# Exploring a nanobody interface, one substitution at a time

The target is an ABM domain-containing protein from Streptomyces.

Target sequence: MPLPETNDAGRGSVMFVNRFTLSGSAEDFEAAFAGTAEFLCRRPGFRWHTLLVPAETGHRAAGTRPQYVNVAVWDDEASFRAALAHPNFPAHAAALRALSTSEPALYRHRQVRVAPDVPAPSGPGGWSV

Starting nanobody, numbered sequentially rather than by an antibody scheme: QVQLVETGGGLVQPGGSLRLSCTASGFTFSDYFMNWVRQAPGKGLEWLSLIQNKDGHPSYADSVKGRFTISRDNAKNTLYLQMNSLQPDDTAVYFCAREDFKDPLQYFNARYHWGQGTQVTVSS

Predicted starting complex, target first:
């Protein structure tokens, strides 16, 4: 059975989520990630991204590798895939792979809720956080 | 079985040049992106360059851009790295590596098949 359709507010945009587990230093990873983000944020259809770390510092078990999560929003899947098809993208991905393993995935909005007193997003085609 | 064998490493003076070769077997070489990656003593891996399949669009890390040139000879199943203007900081084991995925989304988590590496030492 197909899933019910999303509401119109979420229909066009897509959300890219990539969880990184580092094998290199955090400093080197953040530098390589900044270079990748600088490249991708200039591609048509990019809206915004955020690079996240776990909110609970100091509770990670000894010996676990540092983790980052990138969340990025694009106008649509076509714009996202065109950005990744750019001839310069493979080099950015390769630089990150030298420092990490990751789990990339692209999502469509299924449900979107905003608190009643939060202003509507002011960008083209979607929600911002 | 997939095999990658690097050759051409050695000792070179600062400012010198070396050409590394990587001979591939056990797969259709021209179908795959190929990479050079190095590991300096006590350091993690550093990606240097890749060359795309077939006609071979090259890309370089900023640290080697203008000094290193990646190329491939698909008829000989061989990947090359021409290294010019070598400095002591270029001292490392150099690996060639094959990427297993061609879908751009999967470039973030593509697995490498590695060669054994070849030592490059730059010192006076």
């Amino acid at each position: 059975m197909p899933l019910p359709e999303t509401n119109d507010a979420g229909r066009g945009s897509v959300m890219f989520v990539n969880r990184f587990t580092l094998s290199g230093s955090a400093e080197d990873f953040e530098a390589a990630f900044a270079g990748t983000a600088e490249f991708l944020c200039r591609r048509p259809g990019f809206r915004w991204h955020t690079l996240l770390v776990p909110a609970e510092t100091g509770h990670r078990a000894a010996g676990t590798r540092p983790q980052y999560v990138n969340v990025a929003v694009w106008d649509d899947e076509a714009s996202f895939r065109a950005a990744l098809a750019h001839p310069n993208f493979p080099a950015h991905a390769a630089a990150l792979r030298a420092l990490s393993t990751s789990e990339p995935a692209l999502y469509r909005h299924r449900q979107v809720r905003v608190a009643p007193d939060v202003p509507a997003p002011s960008g083209p085609g979607g929600w911002s956080v | 079985q997939v095999q990658l064998v690097e050759t051409g490493g050695g000792l070179v003076q600062p400012g010198g040049s070396l050409r590394l070769s990587c001979t591939a077997s056990g797969f259709t070489f021209s179908d795959y992106f190929m990479n050079w990656v190095r590991q300096a003593p006590g350091k993690g891996l550093e990606w240097l360059s890749l060359i795309q399949n077939k006609d071979g669009h090259p890309s370089y890390a900023d640290s080697v851009k203008g000094r290193f040139t990646i190329s491939r000879d698909n008829a000989k199943n061989t990947l090359y790295l021409q290294m010019n203007s070598l400095q002591p900081d270029d001292t490392a084991v150099y690996f060639c590596a094959r990427e297993d995925f061609k879908d751009p989304l999967q470039y973030f988590n593509a697995r490498y098949h590695w060669g054994q590496g070849t030592q490059v030492t730059v010192s006076s």

All structures and binding outcomes here are predictions, with no affinity measurements behind them.

## 1. Asn35 to Asp

Changing Asn35 to Asp in the nanobody's CDR1 loop raises computed binding. The asparagine only grazes target Ala94, whereas the similarly sized, negatively charged aspartate forms a salt bridge with target Arg97. That pairing appears to outweigh the loss of packing between binder Tyr112 and the same arginine. This variant becomes the parent, the best design so far and the basis for the next substitution.

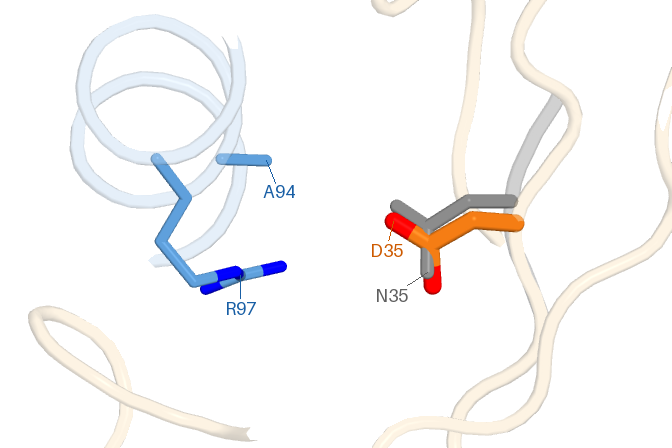
Asn35 to Asp beside target Ala94 and Arg97, with the old side chain in gray, the new one in orange and target residues in blue. Here and below, any dashes link polar atoms that lie close in one sampled model; the text goes by what most predictions agree on, which may be fewer bonds.

## 2. Leu105 to Trp

In CDR3, Leu105 to Trp ranks far worse than the parent. Leucine rests against a hydrophobic patch made of target Phe16, Phe80, Leu84 and Pro104. Tryptophan keeps most of these neighbors but trades Leu84 for target Ala105, suggesting that its broad, rigid ring fits the patch less well.

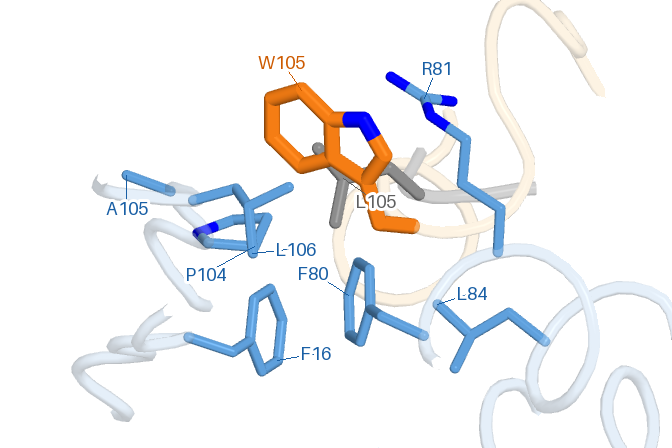
Leu105 to Trp among target Phe16, Phe80, Leu84, Pro104 and Ala105.

## 3. Phe108 to Trp

With Phe108 to Trp, also in CDR3, the modelled interface improves. Phenylalanine sits among target Phe16, Phe89, Leu96 and Pro104, while its backbone hydrogen-bonds to target Ser102. Tryptophan preserves all of this and also reaches target Phe20, Thr36, Leu40 and Leu84. The larger ring seems to fill a pocket that was partly empty, and Trp108 joins Asp35 in the parent.

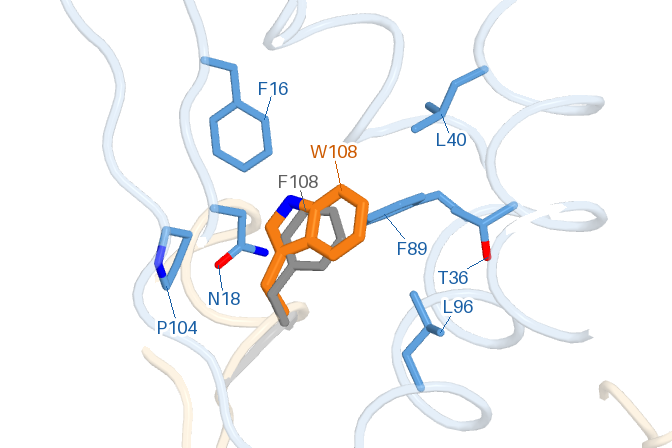
Phe108 to Trp, surrounded by target Phe16, Thr36, Leu40, Phe89, Leu96 and Pro104.

## 4. Gln52 to Pro

The CDR2 substitution Gln52 to Pro is computed to be highly unfavorable. Glutamine donates a hydrogen bond to the backbone of target Pro87. Proline cannot do so and may also distort the loop, but the variant has no reliably predicted pose, so the explanation is tentative.

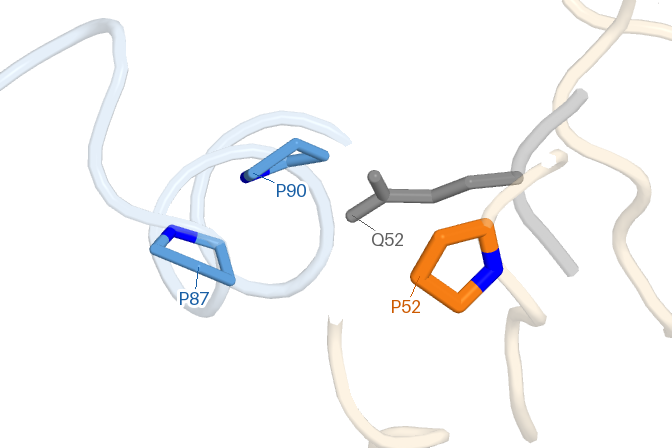
Gln52 to Pro near target Pro87 and Pro90.

## 5. Gln52 to Leu

At the same position, Gln52 to Leu ranks worse. Leucine replaces the hydrogen bond with nonpolar contacts to target Pro87 and Pro90, and binder Trp108 loses its backbone hydrogen bond to target Ser102. The added packing apparently does not repay those polar losses.

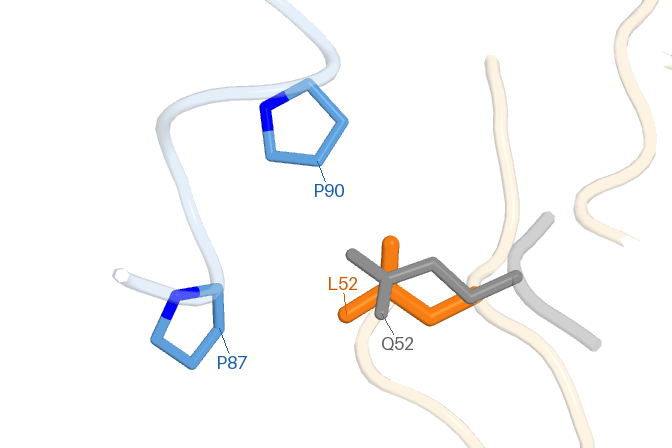
Gln52 to Leu alongside target Pro87 and Pro90.

## 6. Asn109 to Tyr

Changing Asn109 to Tyr in CDR3 sends computed binding sharply down. Both side chains lie against target Pro104, so the ring gains no new partner, and the salt bridge from binder Asp35 to target Arg97 disappears. Accommodating the extra bulk may disturb the arrangement around that arginine.

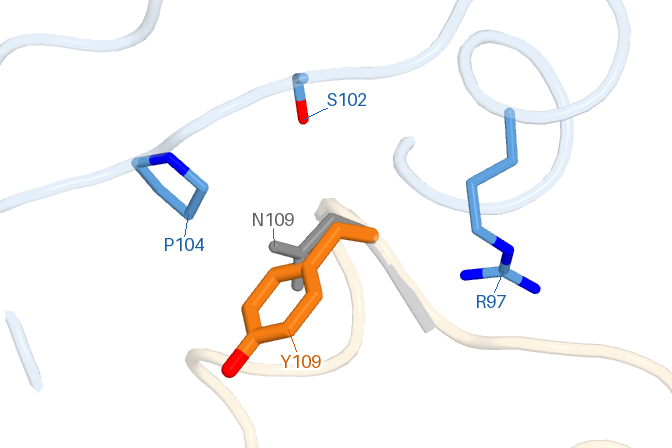
Asn109 to Tyr with target Arg97, Ser102 and Pro104.

## 7. Asn109 to Gln

The Asn109 to Gln variant ranks worse. Longer by one methylene group, glutamine still touches target Pro104 and hydrogen-bonds to the backbone of target Ser102. Elsewhere, binder Phe101 gains contact with target Arg97, but Trp108 loses target Leu84. New contacts may be a poor trade if they shift the tryptophan in its pocket.

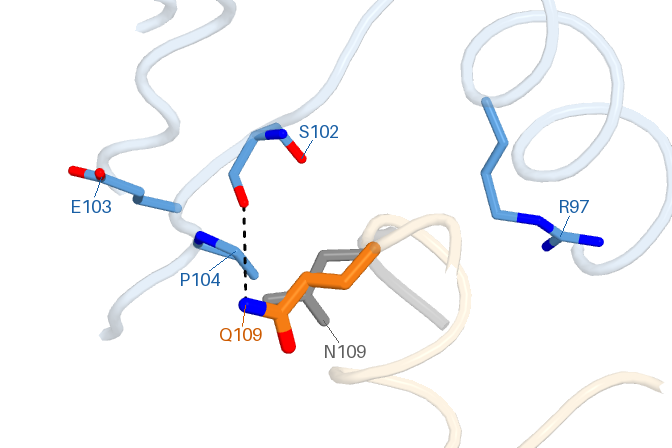
Asn109 to Gln near target Arg97, Ser102, Glu103 and Pro104.

## 8. Leu105 to Gly

With Leu105 to Gly, the modelled interface deteriorates greatly. Removing the side chain gives up the packing against target Phe16 and Phe80 and leaves only a faint touch on Leu84. The patch is probably left uncovered, and glycine may also loosen CDR3.

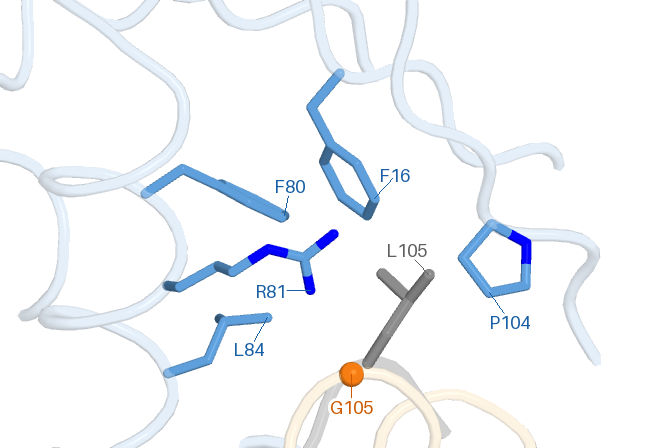
Leu105 to Gly facing target Phe16, Phe80 and Leu84.

## 9. Trp108 to Met

Trp108 to Met ranks far worse. Methionine keeps the backbone hydrogen bond and the contacts with target Phe16, Phe89 and Pro104, but misses Phe20, Thr36, Leu40, Leu84 and Leu96. Although hydrophobic, it seems too slender for this pocket.

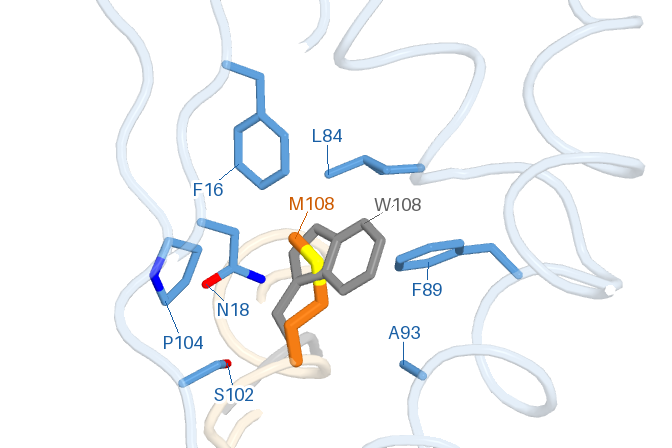
Trp108 to Met among target Phe16, Leu84, Phe89, Ser102 and Pro104.

## 10. Tyr107 to Trp

Substituting Tyr107 to Trp in CDR3 lowers computed binding. Either residue leans on target Phe89 and Pro90 and hydrogen-bonds through its backbone to target Arg97. Binder Asn109 gains packing against target Ser102, while binder His57 loses target Pro87. The larger ring may nudge its surroundings without adding anything itself.

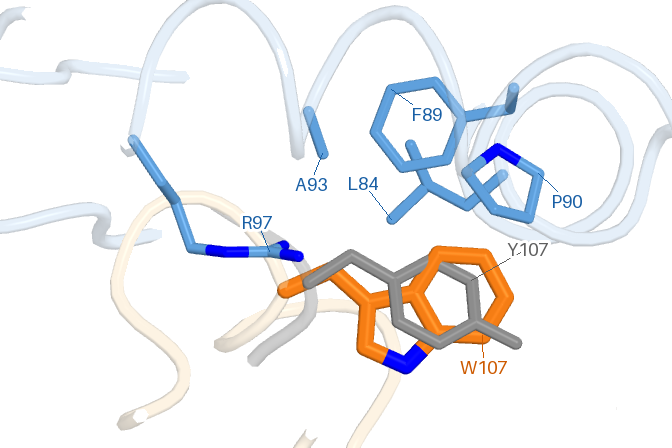
Tyr107 to Trp beside target Phe89, Pro90 and Arg97.

## 11. Tyr107 to Arg

Tyr107 to Arg is computed to be strongly unfavorable. Arginine retains the tyrosine's contacts and adds target Ala93, but it brings a positive charge close to target Arg97, making repulsion a likely cause. Binder Asn109 again gains target Ser102, and Trp108 slips away from target Leu84.

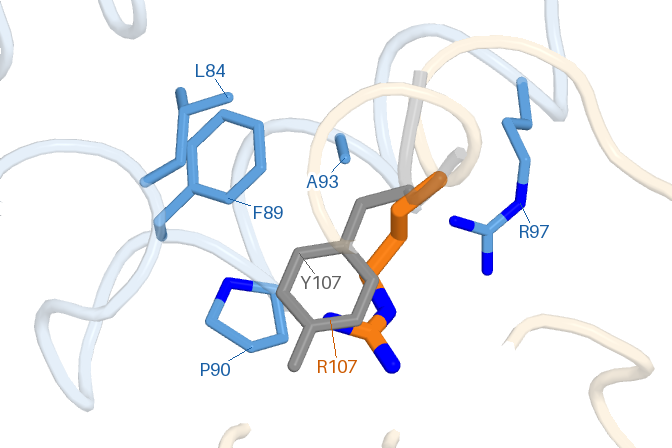
Tyr107 to Arg with target Phe89, Pro90, Ala93 and Arg97.

## 12. Leu50 to Trp

Back in CDR2, Leu50 to Trp ranks far worse. Leucine lies against Pro90 and Ala91 on a target helix, where there may be little room for a double ring. The variant's predicted pose is too uncertain to confirm such crowding.

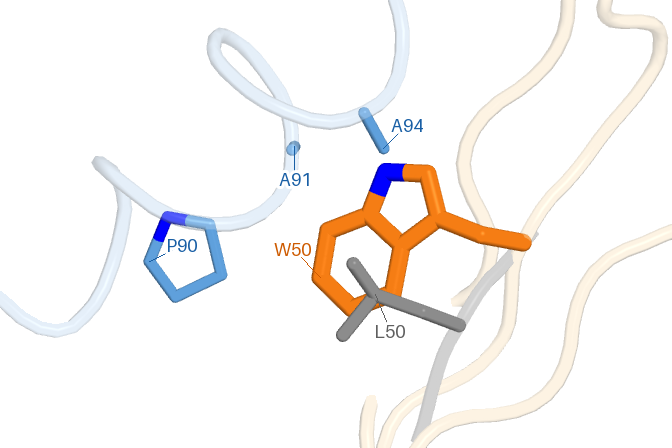
Leu50 to Trp next to target Pro90, Ala91 and Ala94.

## 13. Leu105 to Ile

Leu105 to Ile leaves computed binding about the same. Isoleucine covers target Phe16, Phe80 and Leu84 as leucine does, although binder Trp108 loses its own contact with Leu84. Size and hydrophobicity seem to matter more here than where the side chain branches. The parent keeps Leu105.

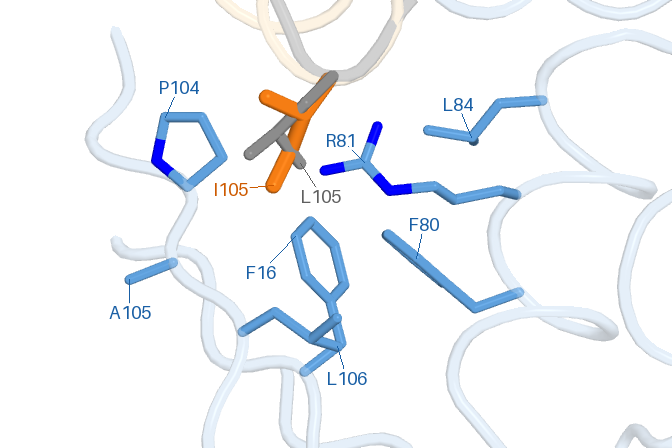
Leu105 to Ile facing target Phe16, Phe80 and Leu84.

## 14. Asn109 to Arg

With Asn109 to Arg, computed binding goes down steeply. Arginine touches target Pro104 just as asparagine does, so the contacts do not explain the drop. Its length, or its charge in the neighborhood of target Arg97, could be responsible.

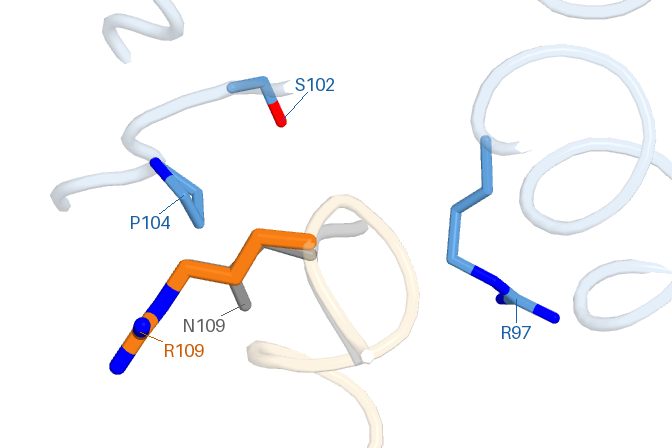
Asn109 to Arg near target Arg97, Ser102 and Pro104.

## 15. Tyr112 to Asp

Late in CDR3, Tyr112 to Asp makes the modelled interface deteriorate badly. Tyrosine hydrogen-bonds to target Arg97, whereas aspartate, despite its complementary charge, makes no lasting target contact and is probably too short. Binder Tyr107 picks up target Ala93, but Trp108 loses target Thr36 and Leu40, hinting that Tyr112 also helps position the loop.

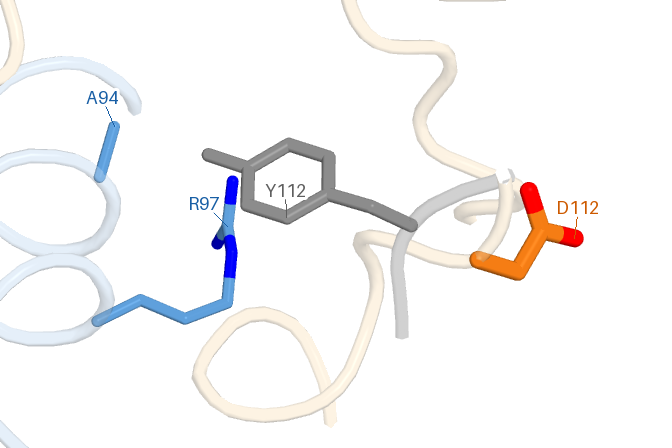
Tyr112 to Asp with target Ala94 and Arg97.

## 16. Trp108 to Leu

The Trp108 to Leu variant ranks far worse. Like methionine, leucine holds the backbone hydrogen bond but reaches only target Phe16, Phe89 and Pro104, again suggesting an underfilled pocket. The losses also spread: binder His57 parts from target Pro87, and binder Leu105 from target Phe16.

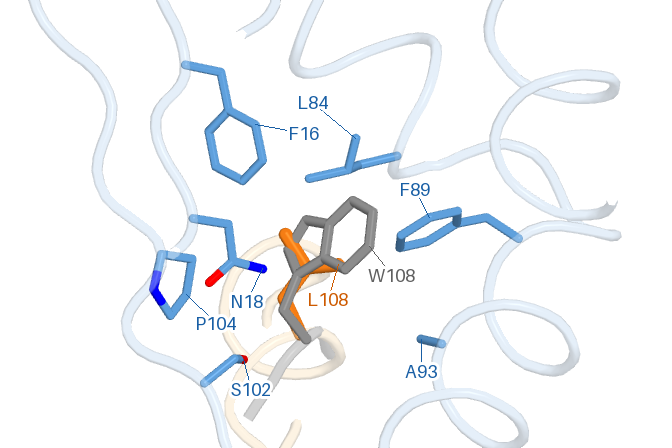
Trp108 to Leu among target Phe16, Leu84, Phe89, Ser102 and Pro104.

## 17. Tyr107 to Leu

Tyr107 to Leu is computed to be favorable. The packing against target Phe89 and Pro90 and the backbone hydrogen bond to Arg97 are unchanged, so the contacts alone do not account for the gain. A compact nonpolar side chain may settle more easily here, which would fit the poorer results with tryptophan and arginine. Leu107 is carried into the parent.

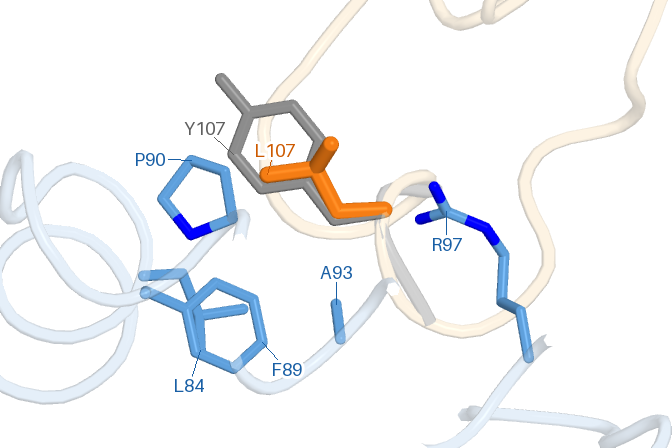
Tyr107 to Leu beside target Phe89, Pro90 and Arg97.

## 18. Asn109 to Thr

Asn109 to Thr ranks worse than the updated parent. In that parent, asparagine touches target Pro104 and also hydrogen-bonds to the backbone of target Ser102. Threonine keeps only the Pro104 contact, and the salt bridge between binder Asp35 and target Arg97 is lost. Since glutamine makes the Ser102 bond and still ranks worse, asparagine's advantage probably involves its shape too.

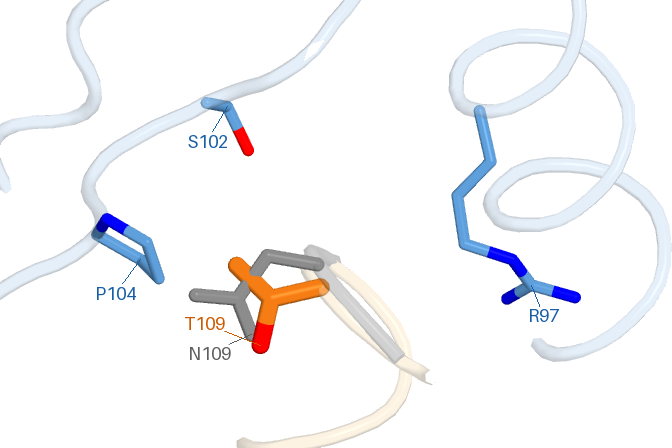
Asn109 to Thr near target Arg97, Ser102 and Pro104.

## What this target wants from a binder

The best design combines Asn35 to Asp, Tyr107 to Leu and Phe108 to Trp. It ranks far better than the start, and its interface is predicted with confidence.

Final sequence: QVQLVETGGGLVQPGGSLRLSCTASGFTFSDYFMDWVRQAPGKGLEWLSLIQNKDGHPSYADSVKGRFTISRDNAKNTLYLQMNSLQPDDTAVYFCAREDFKDPLQLWNARYHWGQGTQVTVSS

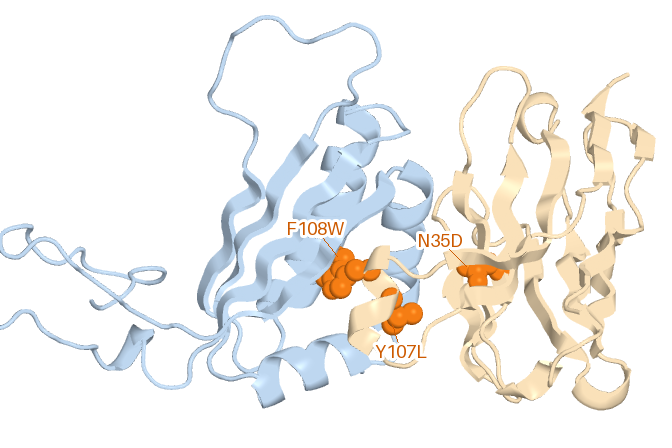
The final complex, with the target in pale blue, the binder in pale orange and the side chains that differ from the start as orange spheres.

The predictions favor a hydrophobic CDR3 core with each side chain sized to its site. Tryptophan suits position 108, in the pocket lined by target Phe16, Phe20, Leu40, Phe89 and Leu96. Leucine or isoleucine suits 105, against target Phe16, Phe80 and Leu84, and leucine suits 107, against target Phe89 and Pro90. Binder Leu50 adds cover on the helix running through target Pro90, as do Phe33 and Trp47, which are not varied here.

Around that core, they favor well-placed polar groups. Target Arg97 takes salt bridges from binder Asp35 and Glu99, and hydrogen bonds from Tyr112 and the backbone of Leu107. Binder Gln52 and Asn109 hydrogen-bond to the target backbone at Pro87 and Ser102, respectively, and outrank every replacement tried.

The computed results argue against shrinking Trp108, removing the side chain at 105, putting tryptophan at 50, 105 or 107, placing arginine at 107 or 109, and exchanging Tyr112 for a short acidic residue.